# Fitting a helical minibinder to an ATP-binding cassette domain

The starting design is a minibinder of 71 residues and three helices, with its third helix lying against a bacterial ATP-binding cassette domain-containing protein.

Target sequence: MSAVLEARGLTRRIGERILFQGLGLTLRAGTSCCVQGASGTGKTQLLRLLAGLDPADEGTITLHGRPPEAWGMPTWRARVAYVPQGAPIVSATPAAWRARLETLRTHPPDGPDPCEVAARLSLPQAAWEQPWASLSGGERQRLHLALALSTAPEVLLLDEPTAALDPALVGAVEALLAGRTALWVTHDPAQIERLGADVISMGSR

Starting design: MSTEKLESIHSIAVDELDNVRAGKPSQTKEAVRDIIKYLETVDDDDDDSSVDFLKWVTLRILDTVVELLEQ

Predicted starting complex, target first:
């Protein structure tokens, strides 16, 4: 079995503008796939749709051949984790969000320790106790990734996850995610090549 | 959606989870499902996804609240 996440015939409209129509993709276990396209072609909207944050106007998505309705959305959102570009500027701390997530039924007791993940990305322990608003963009991005991984997702949806990071940290993130099932939005051709990823073009006609 | 509005909904979600777990008065299952539907259907800025992680966390919490109210 190679296919984990599949999408068929996906259509997303904002008002009268069609962002994408009839879009298909297949994400295979243990592989990376990259999405490319100009600004405004719906890359972020695709990730939101796959993560269960927004509905599709048309089409279907499946995880191991079953749609979100068959899994139930609590399970879908836990298994298909979304790491958006950037982070909210809010007064809560990453530790507070970690604590809430760890209490949920869908949070695995034996998932990756988010503190160990963050340490592999050169993030000091004290950052967990700082308000999100006081952290740098790169610190926020690394904490997002650590929190998402702690839920032991089967699929990662990554929206420019290294854009705010220095080159050494880019390599560390890529190493951390090696062998995982991931969909990347990135415009960096060198990164796509390093990931060995198939490319999905979202695009203009 | 503004960060402030999503933070308010997030605070409500956290309070509901705590209330349901403590056996205190809580929203109905239908009311919580309406909040989930609102979050799933509100139009977000295509070029600004900064609030999406808070939205994901909030939905994860609300999903759990609905599960507990169904028990």
């Amino acid at each position: 079995m190679s296919a984990v996440l599949e999408a068929r015939g996906l259509t997303r409209r904002i008002g009268e503008r069609i962002l994408f129509q009839g879009l298909g993709l297949t994400l295979r276990a243990g592989t990376s796939c990259c999405v490319q396209g100009a600004s405004g072609t719906g890359k972020t909207q695709l990730l939101r749709l796959l993560a269960g944050l927004d509905p599709a106007d048309e089409g279907t998505i499946t995880l191991h051949g079953r749609p979100p309705e068959a899994w139930g959305m609590p399970t879908w959102r836990a298994r298909v984790a979304y790491v958006p570009q950037g982070a909210p500027i809010v007064s809560a701390t990453p530790a507070a969000w970690r604590a809430r997530l760890e209490t949920l039924r869908t949070h695995p007791p034996d998932g990756p320790d988010p503190c160990e993940v963050a340490a592999r990305l050169s993030l000091p322990q004290a950052a967990w106790e700082q308000p999100w608003a006081s952290l740098s963009g790169g610190e926020r991005q690394r904490l997002h990734l650590a929190l998402a991984l702690s839920t032991a997702p089967e699929v990662l949806l990554l929206d420019e996850p290294t854009a705010a990071l220095d080159p050494a940290l880019v390599g560390a993130v890529e190493a951390l995610l090696a062998g995982r099932t991931a969909l990347w939005v990135t415009h960096d051709p060198a990164q796509i090549e390093r990931l060995g990823a198939d490319v999905i073009s979202m695009g203009s006609r | 959606m503004s960060t402030e509005k999503l933070e308010s909904i997030h605070s409500i979600a956290v309070d509901e989870l705590d209330n349901v777990r403590a056996g205190k008065p809580s929203q109905t299952k239908e009311a919580v499902r309406d909040i989930i539907k609102y979050l799933e259907t509100v139009d977000d800025d295509d070029d600004d996804s900064s609030v999406d992680f808070l939205k994901w966390v909030t939905l994860r919490i609300l999903d759990t609240v609905v599960e507990l109210l169904e028990q």

On that helix, Phe53 nestles among the target's Pro84, Trp97, His144 and Leu147, while Asp52 and Asp63 pair with target Arg48 and Arg77. The first helix runs past target Arg100, and an acidic loop approaches target Arg48. Nothing here is measured: the structures are predicted, and each effect on binding reflects how a model judges the interface.

## The acidic loop and the pocket at target Trp97

Round 1 combines V14E and D44K, and the design ranks better. Glu14 keeps valine's contact with target Arg100 and adds a salt bridge. Lys44 removes a negative charge near target Asp54 and makes a backbone hydrogen bond to target Arg12, despite their shared positive charge. Either change could be responsible, and both are carried forward.

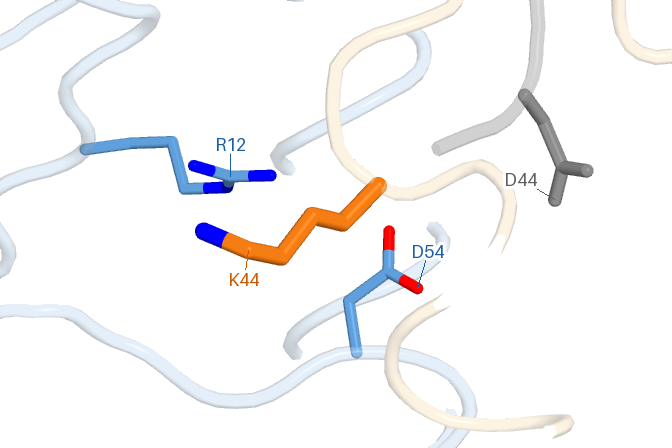
D44K near target Arg12 and Asp54, with the old binder laid onto the new pose; the old side chain is gray, the new one orange and the target's residues blue. Each close-up shows one of several predicted models, with close polar atoms joined by dashes; a bond that most other predictions lack is treated as absent in the text.

Round 2 tries R21K, D48Q and F53N, and predicted binding is far weaker. Lys21 loses arginine's hydrogen bonds to target Thr103, and Gln48 gives up a backbone bond to target Arg48. Asn53 leaves the target's Trp97, His144 and Leu147 for the neighboring loop around Gln85. Lost hydrophobic packing is one plausible cost.

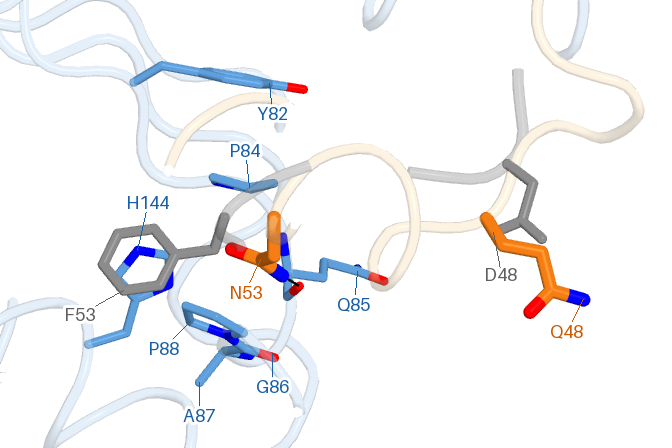
F53N and D48Q beside target Pro84, Gln85, Pro88 and His144.

With F53Q and T64W, round 3 ranks far lower. Gln53 still reaches target Trp97 and hydrogen-bonds to target His144, but an amide may be a poor substitute for a nonpolar ring here. Meanwhile, bulky Trp64 rests on target Thr106 instead of Leu104.

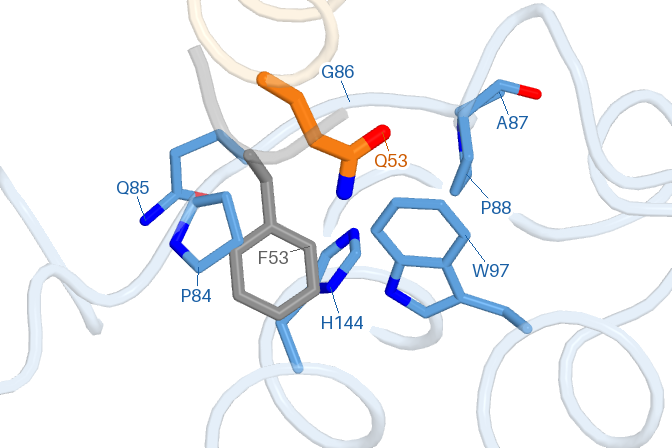
F53Q among target Pro84, Pro88, Trp97 and His144.

Round 4 brings F53L and E67L, and predicted binding is stronger. Leu53 keeps the target's Trp97 and His144, exchanging Pro84 and Leu147 for Trp132. Leu67 stays on target Pro74 but loses glutamate's salt bridge to target Arg105. Unlike asparagine and glutamine, leucine keeps binder position 53 hydrophobic, which may suit the pocket, although its effect is not isolated. Both mutations join the best design so far.

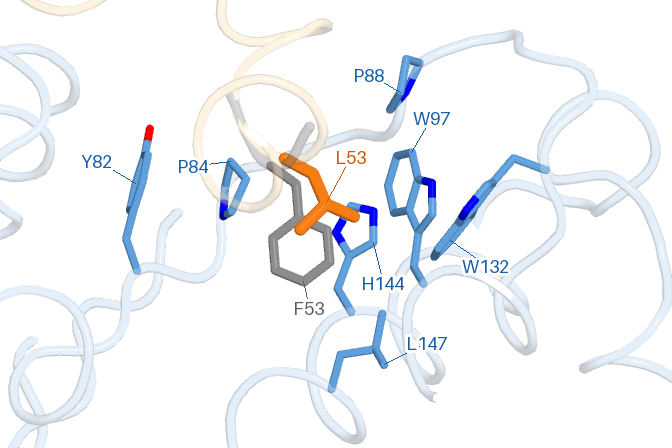
F53L among target Trp97, Trp132, His144 and Leu147.

## Around target Arg77

Round 5, with D45Y and R60N, ranks far worse. Tyr45 cannot keep aspartate's salt bridge to target Arg12. Arg60 stretches across the target's Arg77, Ala78 and Leu104 and hydrogen-bonds to Thr106, whereas the shorter Asn60 reaches only Leu104. Lost charge and lost reach may both matter.

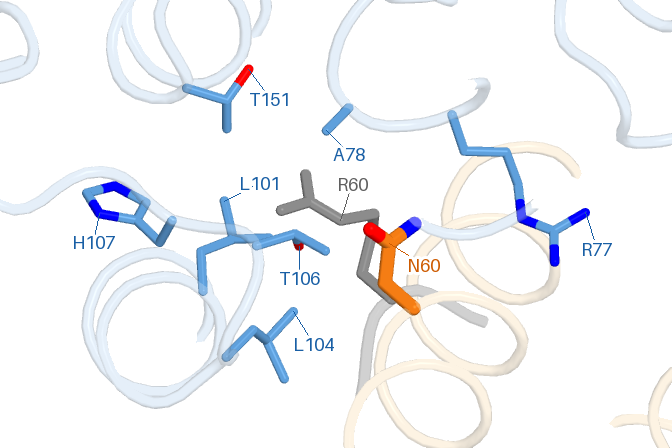
R60N near target Arg77, Ala78, Leu104 and Thr106.

In round 6, R60L and D63I make predicted binding much weaker. The hydrophobic replacements can supply neither Arg60's hydrogen bond to target Thr106 nor Asp63's salt bridge to target Arg77. The variant cannot be placed reliably, so its new contacts are unknown.

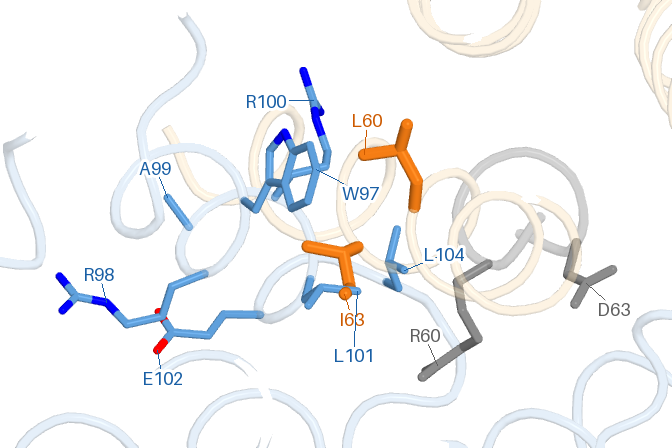
The R60L and D63I variant laid onto the earlier pose, with target Trp97, Arg100, Leu101 and Leu104.

Round 7 pairs S50N with D63P and ranks far lower. Ser50 only grazes the target's Ala87 and Pro88, while Asp63 engages its Pro74 and Arg77. Proline removes the charge and, lacking a backbone amide hydrogen, may disrupt the third helix. The pose is too uncertain to confirm this.

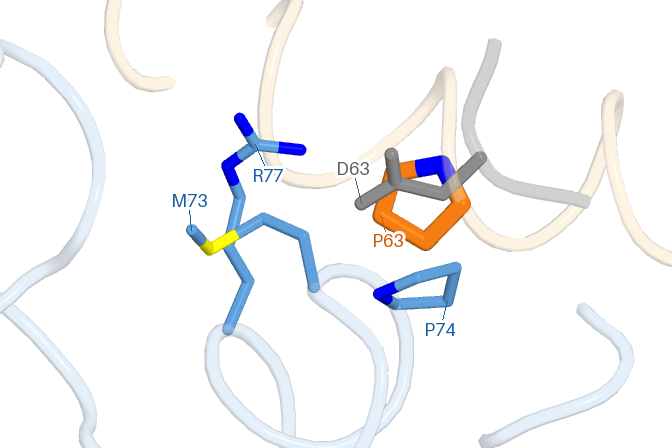
D63P laid onto the earlier pose beside target Met73, Pro74 and Arg77.

## The loop at binder position 44 and its neighbors

K44D and L67Q come in round 8, and the result ranks worse. Asp44 trades the backbone bond to target Arg12 for one to target Gln45 and returns a negative charge near target Asp54. The binder's Asp45 and Asp46 lose contacts too. Gln67 retains target Pro74 and also touches target Arg105, though it is more polar than leucine.

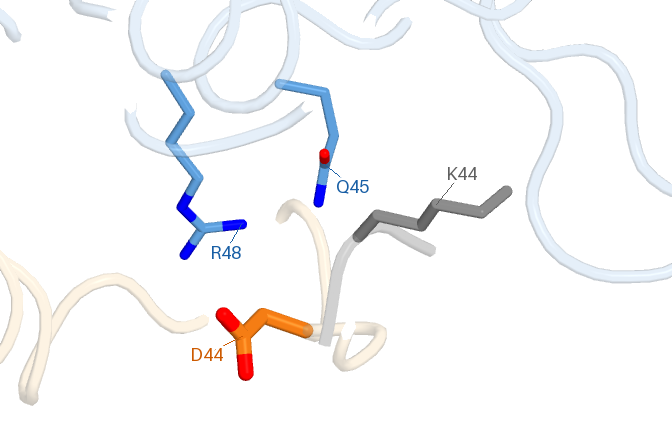
K44D near target Gln45 and Arg48, with the old binder laid onto the new pose.

Round 9 tests K44D with T64D, and predicted binding is about unchanged, so neither is kept. Asp44 now merely brushes the target, while Asp64 preserves threonine's contacts with target Leu104 and Arg105. Lysine at binder position 44 thus seems dispensable in this combination.

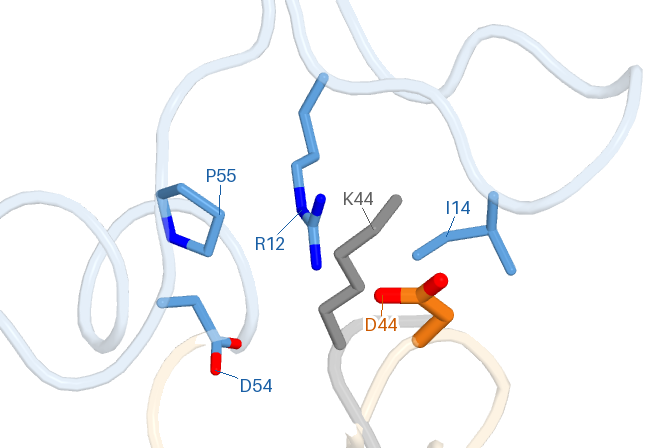
K44D with target Arg12, Ile14, Asp54 and Pro55.

## The second helix and the adjoining face of the third

Round 10 introduces I36Q, K55L and D63Q, and ranks far worse. Ile36 has little contact to lose, but Lys55 and Asp63 form salt bridges with target Asp54 and Arg77, which neutral replacements cannot do. No dependable pose emerges to show where the new side chains go.

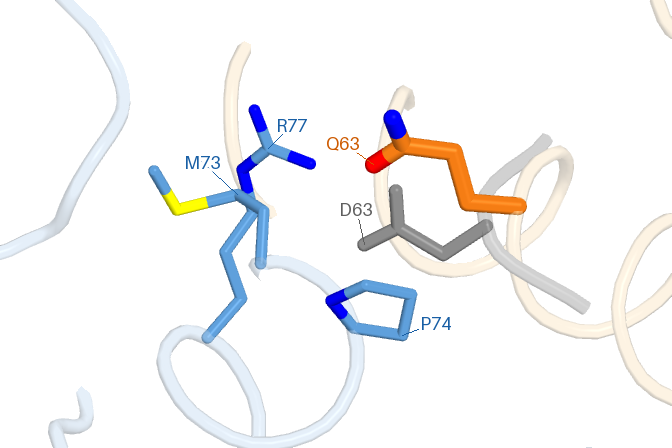
D63Q laid onto the earlier pose near target Met73, Pro74 and Arg77.

For E40Q and D63S in round 11, predicted binding is far weaker. Glu40 and Asp63 converge on target Arg77 from different helices, and these mutations neutralize both. The binder's placement is again unresolved, as in every round that replaces Asp63. That suggests this acid is an anchor, although it never changes alone.

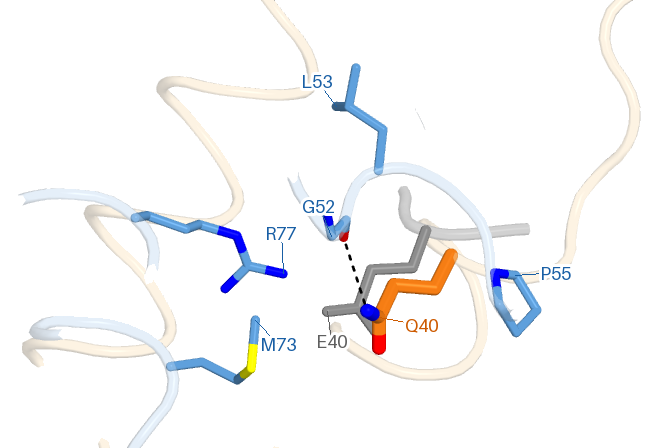
E40Q near target Leu53, Met73 and Arg77.

Round 12 makes I36V and D43M, and the design ranks much lower. Val36, like isoleucine, only skims target Arg77, and Met43 loses a marginal contact with target Arg48. The binder's Lys44 also lets go of target Arg12, but these shifts do not readily explain so large a drop.

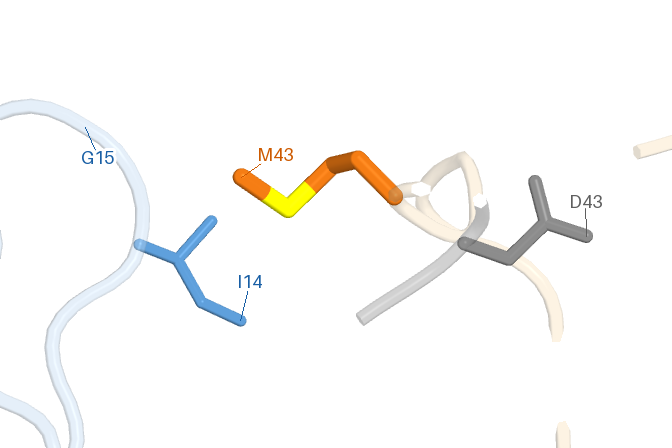
D43M beside target Ile14 and Gly15.

## The flanks at target Arg100 and Arg105

Round 13, with S11D, D34A and Q71E, ranks about level with the best design so far and is set aside. Binder positions 11 and 34 have no lasting target contact before or after. At the binder's end, Glu71 turns a faint contact with target Arg105 into a salt bridge, with no evident net benefit.

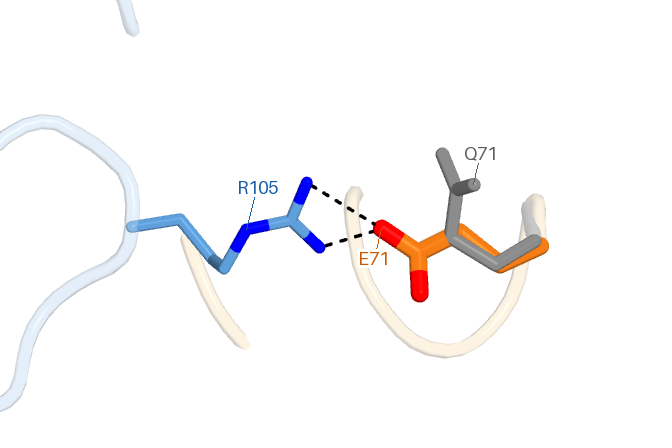
Q71E beside target Arg105.

H10Y and V57M leave predicted binding much the same in round 14, and are not retained. Tyr10 hydrogen-bonds to target Trp97, which histidine hardly reaches, and Met57 extends beyond that tryptophan to target Arg100 and Leu101. Contacts lost by the binder's Lys44 and Asp45 may offset these additions.

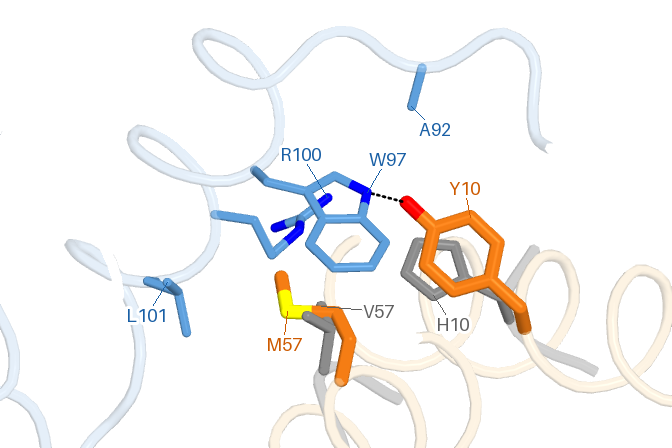
V57M and H10Y around target Trp97, Arg100 and Leu101.

Round 15 tries D18M and L67F, and ranks far worse. Met18 gives up aspartate's salt bridge to target Arg100. The larger Phe67 lies on target Arg105 instead of Pro74, and the binder's Thr64 loses its hydrogen bond to that arginine's backbone. The missing charge, the added bulk or both could be responsible.

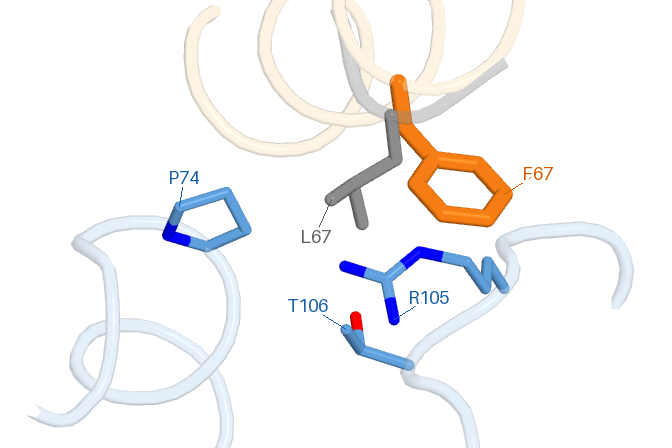
L67F near target Pro74, Arg105 and Thr106.

Round 16 combines K24E, V51N and Q71E, and ranks higher, so all three are carried forward. Glu71 again pairs with target Arg105. Glu24, like the lysine before it, has no stable target contact, and Asn51 loses valine's light touch on target Pro88. Since the same salt bridge appears in round 13 without a gain, contacts alone do not explain this result. A more negative binder may suit this arginine-rich surface.

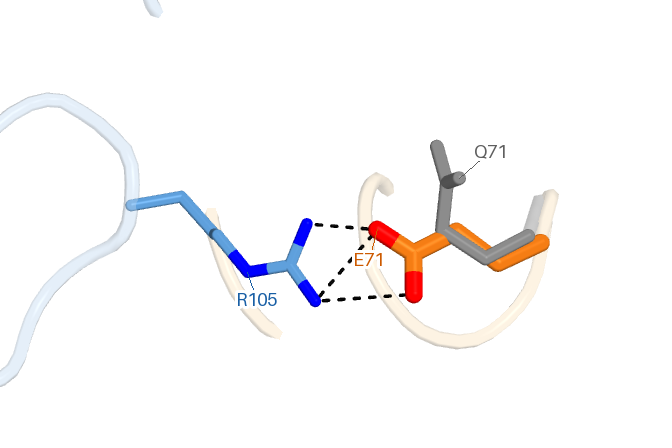
Q71E and the target's Arg105.

With E14K, L59Y and R60M in round 17, predicted binding is much weaker. Lys14 replaces the acid paired with target Arg100 with a like charge. Tyr59 keeps leucine's packing and adds a hydrogen bond to the backbone of target Leu53, but Met60 loses target Leu104 and Thr106. The binder's Glu40 also loses its salt bridge to target Arg77. Together, these losses probably outweigh the new bond.

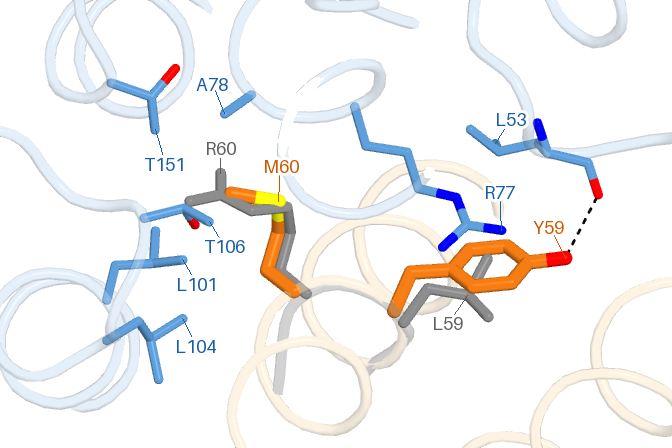
R60M and L59Y among target Leu53, Arg77, Leu104 and Thr106.

Round 18 tests E7V and L17H, and the ranking holds about steady, so neither is adopted. Val7 has less contact than glutamate with target Val90. Where leucine leans on target Arg100, His17 hydrogen-bonds to it and touches target Thr103. The binder's Arg21 loses its hydrogen bonds to that threonine, perhaps making an even trade.

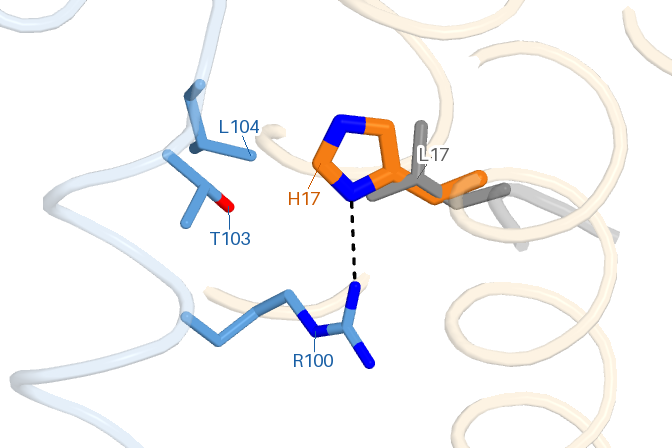
L17H near target Arg100, Thr103 and Leu104.

## The whole interface

The best design overall comes from round 16 and carries V14E, K24E, D44K, V51N, F53L, E67L and Q71E. It ranks far better than the start, and its interface is predicted with confidence.

Final design: MSTEKLESIHSIAEDELDNVRAGEPSQTKEAVRDIIKYLETVDKDDDDSSNDLLKWVTLRILDTVVLLLEE

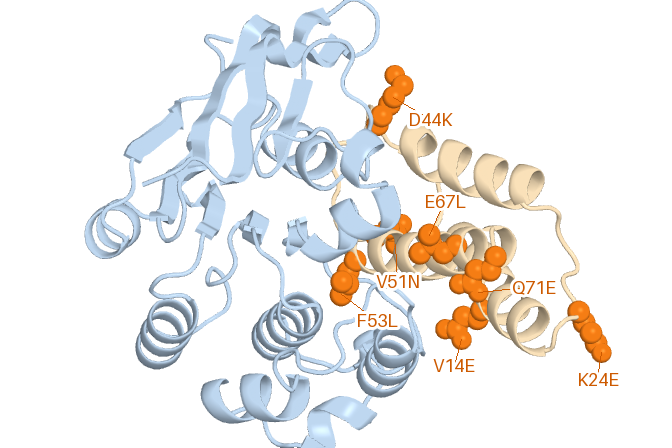
The final complex, with the target pale blue, the binder pale orange and side chains that differ from the start as orange spheres.

The predictions favor a hydrophobic face on the third helix, bordered by acids that meet the target's arginines. Because mutations always come in groups, the preferences of single positions are inferences. Binder position 53 appears to need a nonpolar side chain, with leucine fitting against target Trp97, Trp132 and His144. The binder's Leu54, Trp56, Val57 and Leu59 continue that face, and its Leu67 covers target Pro74. Binder position 60 favors arginine, long enough to lie across target Leu104 and hydrogen-bond to target Thr106.

Around this face, the favored acids are Glu40 and Asp63 for target Arg77, Glu14 and Asp18 for target Arg100, and Asp52 for target Arg48. The outlying salt bridges from the binder's Asp45 and Glu71 look less decisive. The predictions argue against polar amides at binder position 53, shorter replacements for Arg60, proline within the third helix, and removing the acids that face target Arg77 or Arg100.